# Substitutions in a minibinder against a biotin carboxyl carrier protein

The target was the acetyl-CoA carboxylase biotin carboxyl carrier protein subunit from a Bacteroidales bacterium.

Target sequence: MEDQFNVNDQEQFVDFVIDNDVYRTTLNKTYKKRKPYEPHNPKKITSFMPGTIQEVFVAPGQEVTATTVLCILEAMKMKNLIFPPYNGVIKAINVTSGQMVPKNFVLIELE

Starting binder: SEYEMYRRIQRVAREFFRRLGEEDEDEVYTFYQMLFNILRELDIDPERVTAEKLLRLFRRAGLKNASEFMEFLMEGYRRDREALRRFLRRFFQ

Predicted complex (target, then binder):
């Protein structure tokens, strides 16, 4: 298995091509004790990495769609456009421009 | 437009997760947020990105789940943006 790439080996990524349906099945068999009958996604939009909020484009009470840009999170020298996971109405905005946020910080909440 | 690119990447990511048998909606959302922003920054043609090619990359990279795939792409970008760009452009030809 050549032509594999190493992302500079910092994470010790190995060039193995053995990921098949067997591993996905095993992962499903390890079935995390999730609560499928319980609403566990309270429409909280979180940062997926630490960064700085550059701009917030929405306000509480505003109707948004899944393609509405809510804010910009600057991380990894990249301006990350943040969209909502589904259509909704903005309940709360927990950040302001220039604010540094850690990973998993609740940026914006949908009703 | 960026909206059209986002919608395509969203659809592609959802199909990719369906084929993996992964149903965690938070993970799907985080993945296509990350994927869209990386592809946008690297100026990758979204018309060349398909769920089939994502699966090929996933398997060839020896990844075990979508979380590892997300880390693979983010770390590649963080470590050597140009190397990742060149690789993805070739892979998605």
């Amino acid at each position: 298995m050549e032509d594999q790439f190493n992302v500079n080996d910092q994470e010790q990524f190995v060039d193995f091509v053995i990921d098949n349906d067997v591993y996905r099945t095993t992962l499903n068999k390890t079935y995390k004790k999730r609560k499928p009958y319980e609403p566990h996604n309270p429409k909280k939009i979180t940062s997926f990495m630490p960064g700085t909020i550059q701009e917030v484009f929405v306000a509480p009470g505003q109707e948004v769609t899944a393609t509405t840009v809510l804010c910009i999170l600057e991380a990894m020298k990249m301006k990350n456009l943040i969209f909502p996971p589904y259509n909704g109405v903005i309940k709360a905005i927990n950040v302001t421009s220039g604010q540094m946020v850690p990973k998993n910080f609740v940026l914006i909440e949908l009703e | 437009s960026e909206y059209e690119m986002y919608r395509r990447i969203q659809r592609v990511a959802r199909e990719f997760f369906r084929r993996l048998g992964e149903e965690d909606e938070d993970e799907v959302y985080t993945f296509y947020q990350m994927l869209f922003n990386i592809l946008r920054e690297l100026d990758i043609d979204p018309e060349r990105v398909t769920a089939e090619k994502l699966l090929r990359l996933f398997r060839r990279a020896g990844l075990k789940n979508a979380s590892e795939f997300m880390e693979f792409l983010m770390e590649g970008y963080r470590r050597d943006r140009e190397a990742l760009r060149r690789f993805l452009r070739r892979f998605f030809q």

Every structure and binding outcome here was computed, not measured.

1. We began with p.Leu73Ile, in the binder's fourth helix, where the leucine had no stable contact with the target. The variant was predicted to bind about as well as the start. The pose shifted, but isoleucine found no partner either, and the starting design remained the running best.

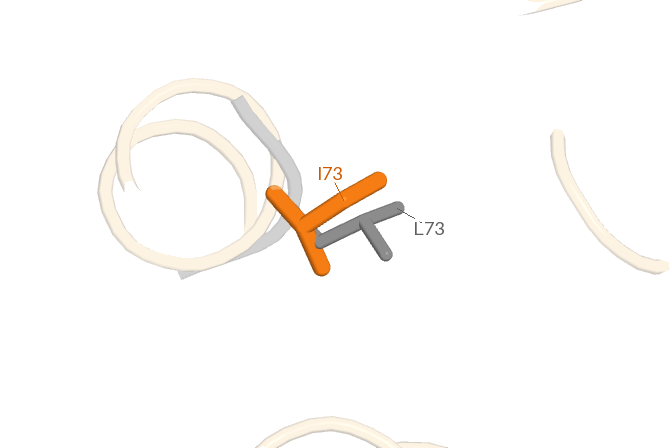
Here is p.Leu73Ile, with the old side chain gray and the new one orange; target residues, blue in these close-ups, are too distant to appear. Only one of the repeated predictions is pictured each time, with dashes for its possible hydrogen bonds; the text counts only contacts that most of the models share.

2. Next came p.Lys64Arg, at a binder loop residue with no lasting target contact. Given this substitution, the binder was expected to bind no differently. Arginine kept the positive charge and likewise engaged nothing, so it was not retained.

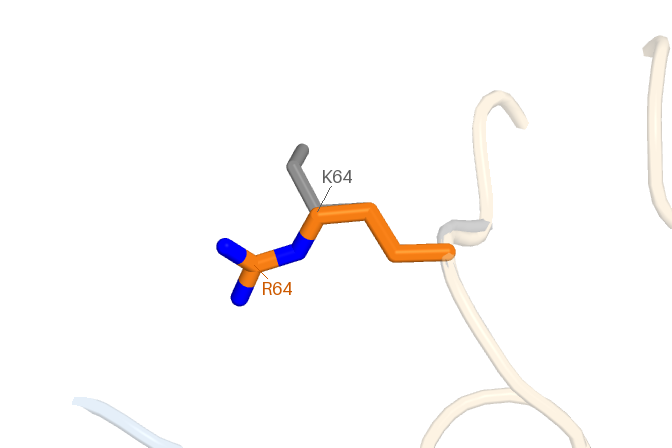
This is p.Lys64Arg, with the old binder laid onto the new pose and no target residue in range.

3. In p.Tyr32Leu + p.Glu41Tyr + p.Phe87His, the binder's Tyr32 had grazed target Pro85, its Glu41 had rested on target Met78, and its Phe87 had brushed target Phe5. The thing to know is that the predicted interaction was essentially unchanged. Leu32 lost touch, Tyr41 kept target Met78 and added packing and a backbone hydrogen bond with target Lys79, and His87 met target Gln12 and Phe13. New contacts brought no net gain, and the set was dropped.

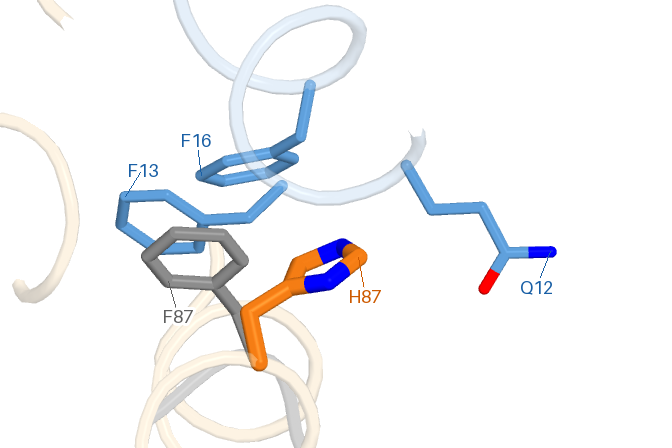
Here p.Phe87His appears with target Gln12, Phe13 and Phe16, the old binder overlaid on the new pose.

4. This round tried p.Glu23Met + p.Ala61Val + p.Phe87His. Of the original binder residues, only Phe87 had even lightly touched the target, at Phe5. The variant was predicted to bind about as well and was not kept. Met23 stayed free, Val61 met target Phe13 and hydrogen-bonded through its backbone to target Arg24, and His87 engaged target Gln12 and Phe16. Binder Arg40 lost its hydrogen bond to the target's Lys79 backbone, perhaps offsetting those gains.

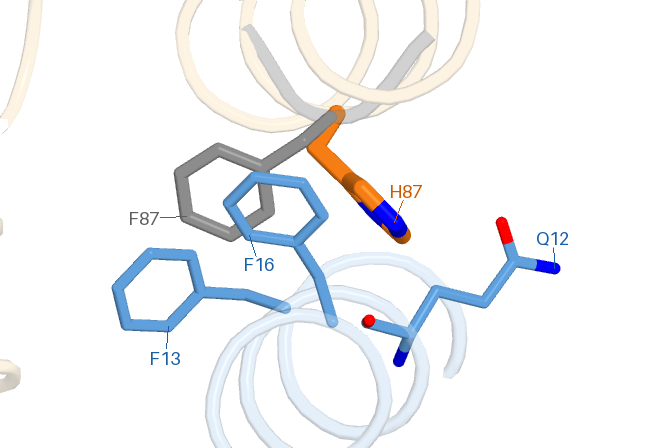
This overlay of the old binder on the new pose shows p.Phe87His with target Gln12, Phe13 and Phe16.

5. Before p.Leu20Phe + p.Glu41Gln + p.Ala61Val, binder Glu41 lay against target Met78 and the other two had no regular partner. With these substitutions, binding was expected to stay much the same, so the start still stood. Phe20 made no contact, Val61 reached target Ile18, and Gln41 kept target Met78, suggesting that this packing needed no negative charge.

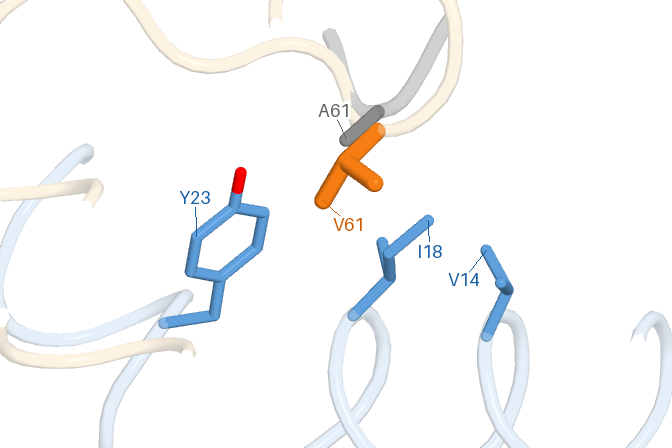
Target Val14, Ile18 and Tyr23 accompany p.Ala61Val, with the old binder laid onto the new pose.

6. Then came p.Tyr3Gly, near the beginning of the binder's first helix, where tyrosine skimmed target Thr67. The point here is that it strengthened the predicted interaction, giving a new running best. Glycine also only skimmed that threonine, but the pose shifted, bringing binder Arg79 onto target Phe16 and binder Leu84 onto target Phe13. Removing the bulky ring may have let the binder settle differently, though the local contacts did not explain the gain.

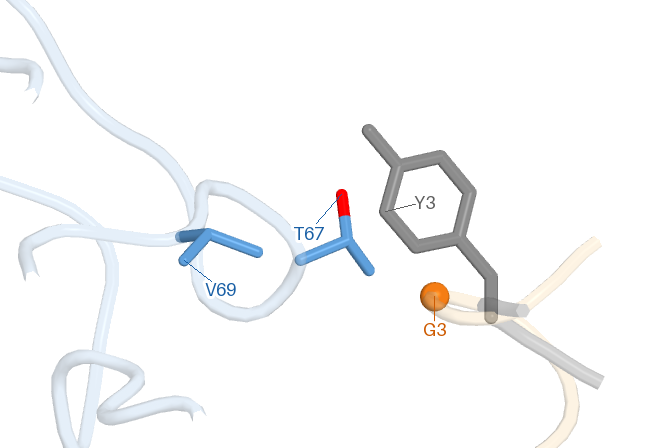
Here is p.Tyr3Gly beside target Thr67 and Val69.

7. With Gly3 in place, we turned to p.Thr30Leu + p.Phe91Asn. Binder Thr30, in the second helix, leaned on target Phe48, while binder Phe91 had no stable partner. The variant was predicted to bind about as well as the running best and was set aside. Leucine kept the aromatic neighbor, but packing elsewhere against target Phe13, Phe16 and Val17 was lost, possibly cancelling any hydrophobic benefit.

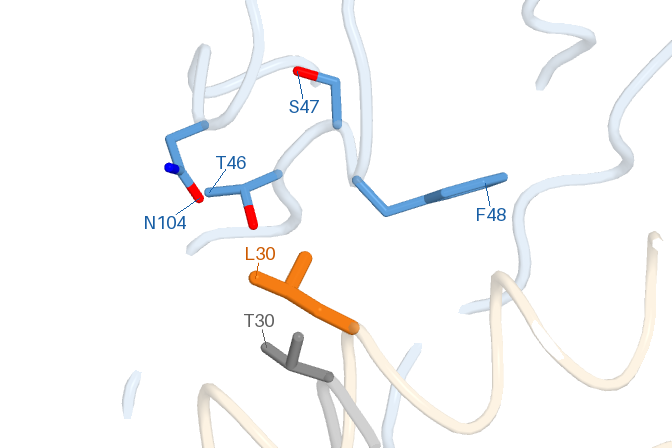
This view shows p.Thr30Leu with target Thr46, Ser47, Phe48 and Asn104.

8. The substitution p.Glu2Pro replaced a binder glutamate that just reached target Leu81. Given proline, the binder was expected to bind no differently, and glutamate stayed. The faint contact survived the change, and proline was probably tolerated because it disrupts little at the start of a helix.

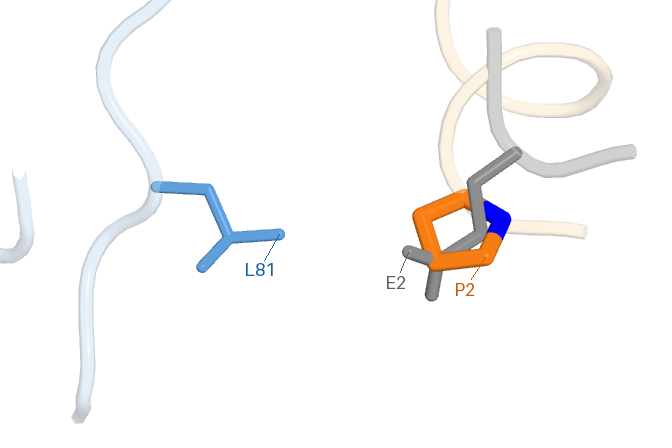
Here p.Glu2Pro appears beside target Leu81.

9. In p.Arg60Tyr + p.Gly62Phe + p.Ala83Phe, the binder's Arg60 had brushed target Gln10 and Val14, its loop residue Gly62 had no partner, and its Ala83 had grazed target Phe13. What matters is that the set weakened the predicted interaction and was discarded. None of the new rings held a target contact. Added bulk or the loss of a flexible glycine may have been responsible, but no single substitution could be blamed.

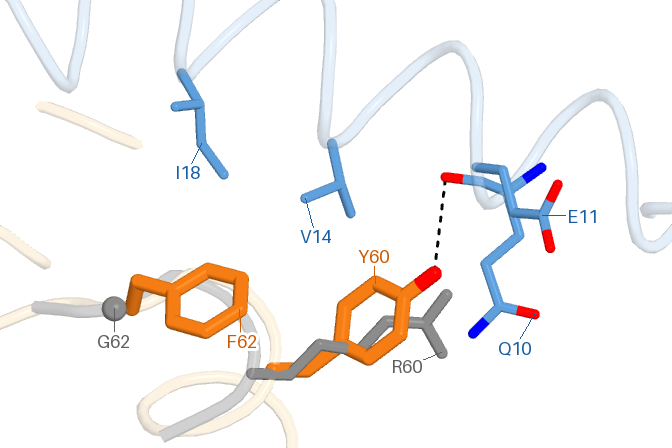
Target Gln10, Glu11, Val14 and Ile18 are drawn with p.Arg60Tyr + p.Gly62Phe.

10. Next was p.Tyr32Phe + p.Gln33Ala + p.Arg86Glu. Binder Tyr32 had grazed target Pro85, binder Gln33 had rested on target Phe48 and hydrogen-bonded to the target's Phe83 backbone, and binder Arg86 had formed a salt bridge with target Asp9. The variant was predicted to bind far worse and was dropped. Phe32 and Glu86 held no contacts, and Ala33 kept only target Phe48. Shrinking an interface side chain and reversing a charge that faced an aspartate could both have contributed.

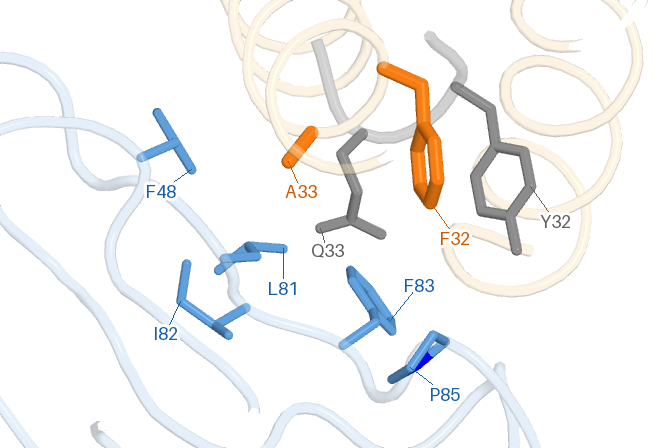
Here is p.Tyr32Phe + p.Gln33Ala with target Phe48, Leu81, Ile82, Phe83 and Pro85.

11. Before p.Asp26His + p.Arg90Tyr, binder Asp26 hydrogen-bonded to target His40, and binder Arg90 had no lasting contact. Given this pair, the binder was expected to bind better, and it became the running best. His26 packed against target His40, while Tyr90 found no partner. Contact between the histidine rings may have helped, although the two substitutions were not tested separately.

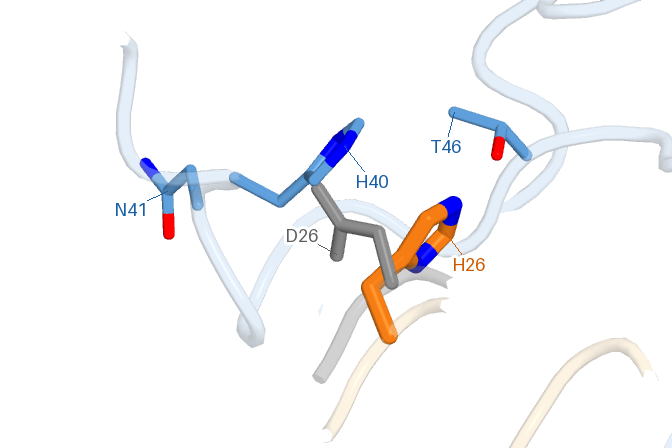
This is p.Asp26His with target His40, Asn41 and Thr46.

12. On that background came p.Gln33Leu + p.Met34Ile + p.Lys64Arg. Binder Gln33 had contacted target Phe48 and the Phe83 backbone, binder Met34 had lain against target Phe48 and Met78, and binder Lys64 had been unengaged. The thing to know is that the set strengthened the predicted interaction and was carried forward. Leu33 gave up the backbone hydrogen bond but packed against target Phe48 and Ile82, Ile34 kept target Phe48, and Arg64 hydrogen-bonded to target Asn28. Leucine plausibly suited this hydrophobic patch, offering bulk that alanine lacked. Arg64 alone had made no difference in round 2, but its role in this setting remained open.

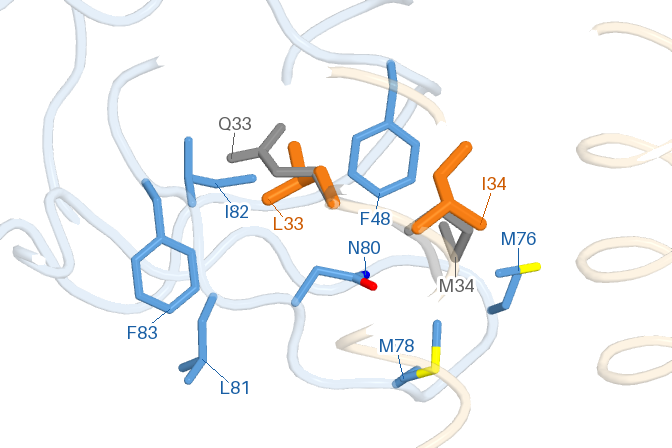
Here p.Gln33Leu + p.Met34Ile appears with target residues including Phe48, Met78, Ile82 and Phe83.

13. Then p.Leu73Ile returned, at a binder leucine still without a target partner. The variant was predicted to bind about as well as the new running best. Isoleucine again engaged nothing, binder Met74 slipped off target Phe48, and leucine stayed.

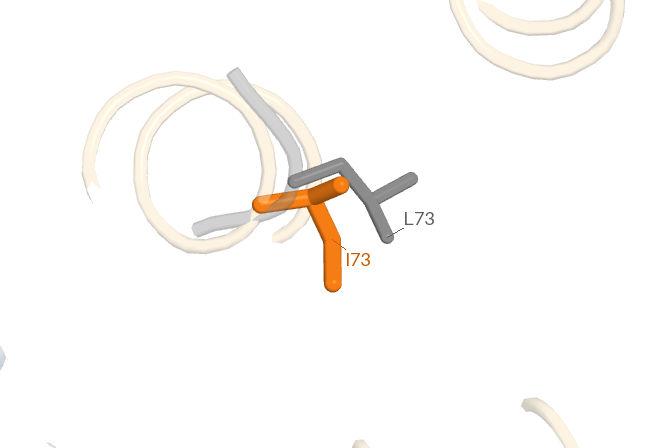
This is p.Leu73Ile, with no target residue near enough to draw.

14. With p.Phe87Glu, the binder's fifth helix gave up a ring that rested on target Phe13. So altered, it was expected to bind no differently, and the change was not kept. Glutamate made no stable contact, and binder Arg64 lost its hydrogen bond to target Asn28, suggesting that neither interaction was essential.

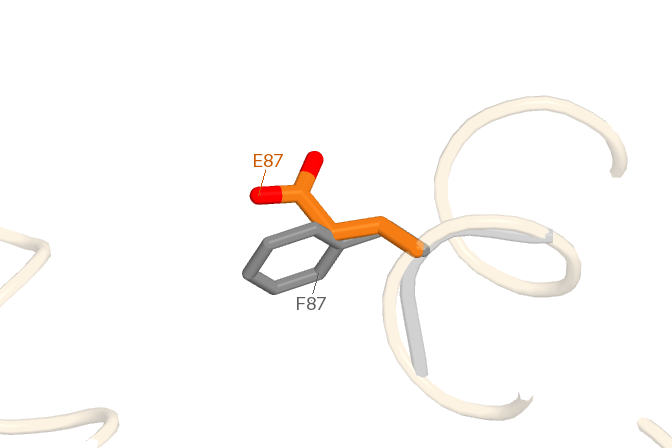
Here is p.Phe87Glu, the old binder overlaid on the new pose, with no target residue in range.

15. In p.Asn65Ser + p.Arg79Glu + p.Phe87Glu, the binder's Asn65 had been free, its Arg79 had brushed target Asp19 and Tyr23, and its Phe87 had met target Phe13. The point is that the predicted interaction held level, so the running best stood. None of the replacements engaged the target, again suggesting that these positions contributed little.

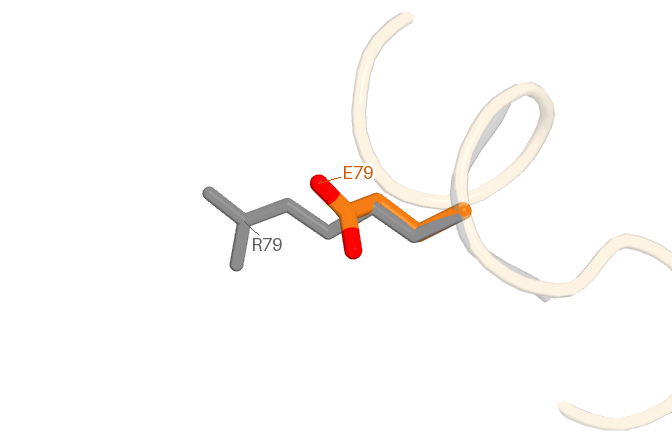
This overlay of the old binder on the new pose shows p.Arg79Glu without nearby target residues.

16. Before p.Asn37Thr + p.Leu84Tyr, binder Asn37 lay against target Asn80 and hydrogen-bonded to the target's Leu81 backbone, while binder Leu84 touched target Phe16. The variant was predicted to bind far worse and was rejected. Tyr84 kept the same partner, and Thr37 touched target Met78 and Asn80 but lacked the hydrogen bond. Threonine was probably too short to reach the strand's backbone, though the larger tyrosine may also have contributed.

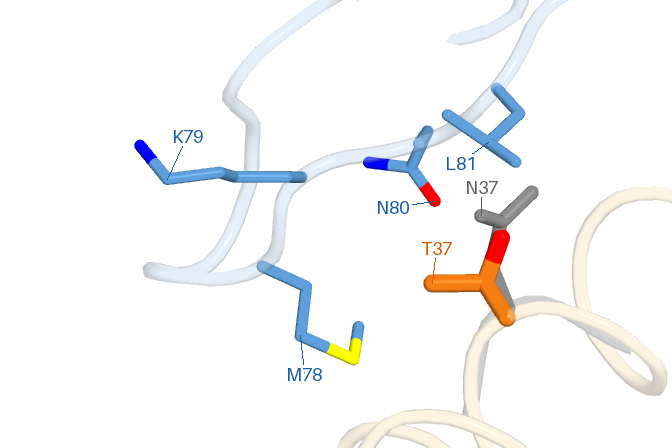
Target Met78, Lys79, Asn80 and Leu81 are drawn with p.Asn37Thr.

17. In p.Met74Gln + p.Arg78Glu, binder Met74 had spanned target Phe48, Met49 and Met76, and binder Arg78 had grazed target Met76. Given the pair, the binder was expected to bind much as before, and neither was kept. Both new side chains packed against target Met76, so methionine's wider hydrophobic reach appeared dispensable.

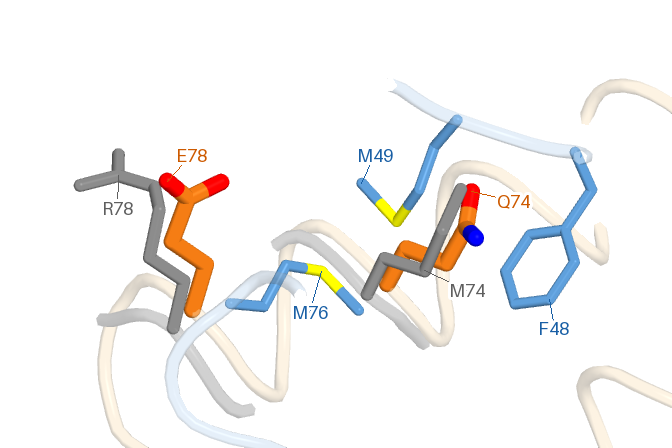
Here is p.Met74Gln + p.Arg78Glu with target Phe48, Met49 and Met76.

The overall best came from round 12 and carried p.Tyr3Gly + p.Asp26His + p.Gln33Leu + p.Met34Ile + p.Lys64Arg + p.Arg90Tyr. It was predicted to bind far better than the start, with a confidently modelled interface.

Final binder: SEGEMYRRIQRVAREFFRRLGEEDEHEVYTFYLILFNILRELDIDPERVTAEKLLRLFRRAGLRNASEFMEFLMEGYRRDREALRRFLRYFFQ

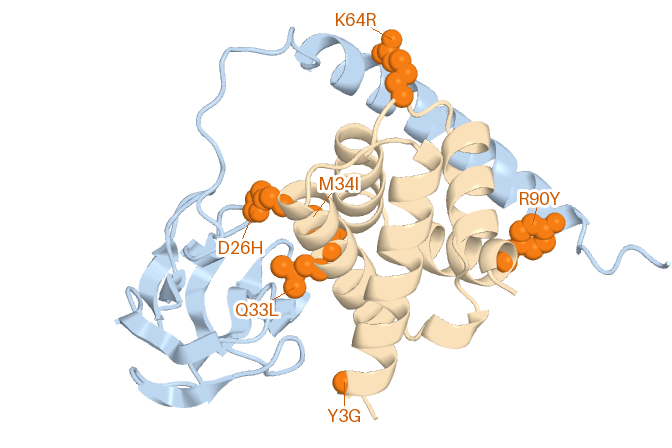
The final complex shows the target in pale blue, the binder in pale orange, and side chains changed from the start as orange spheres.

So what did this target want? The predictions favored a binder whose second helix lay against target Phe48 and the stretch from Met78 to Pro85. On the binder, that meant aromatic Tyr29 and Phe36, aliphatic Leu33, Ile34 and Ile38, and an Asn37 amide able to reach the target's Leu81 backbone. They also favored glycine at binder position 3 and, as part of a pair, histidine at 26 facing target His40. The binder's later helices covered target Phe13, Phe16 and Met76, but tolerated polar replacements at positions 74 and 87.

The changes to avoid, each seen only in combination, were shortening binder residues 33 or 37, reversing the charge at 86, and placing aromatic rings together at 60, 62 and 83. Extra contacts alone did not reliably improve predicted binding.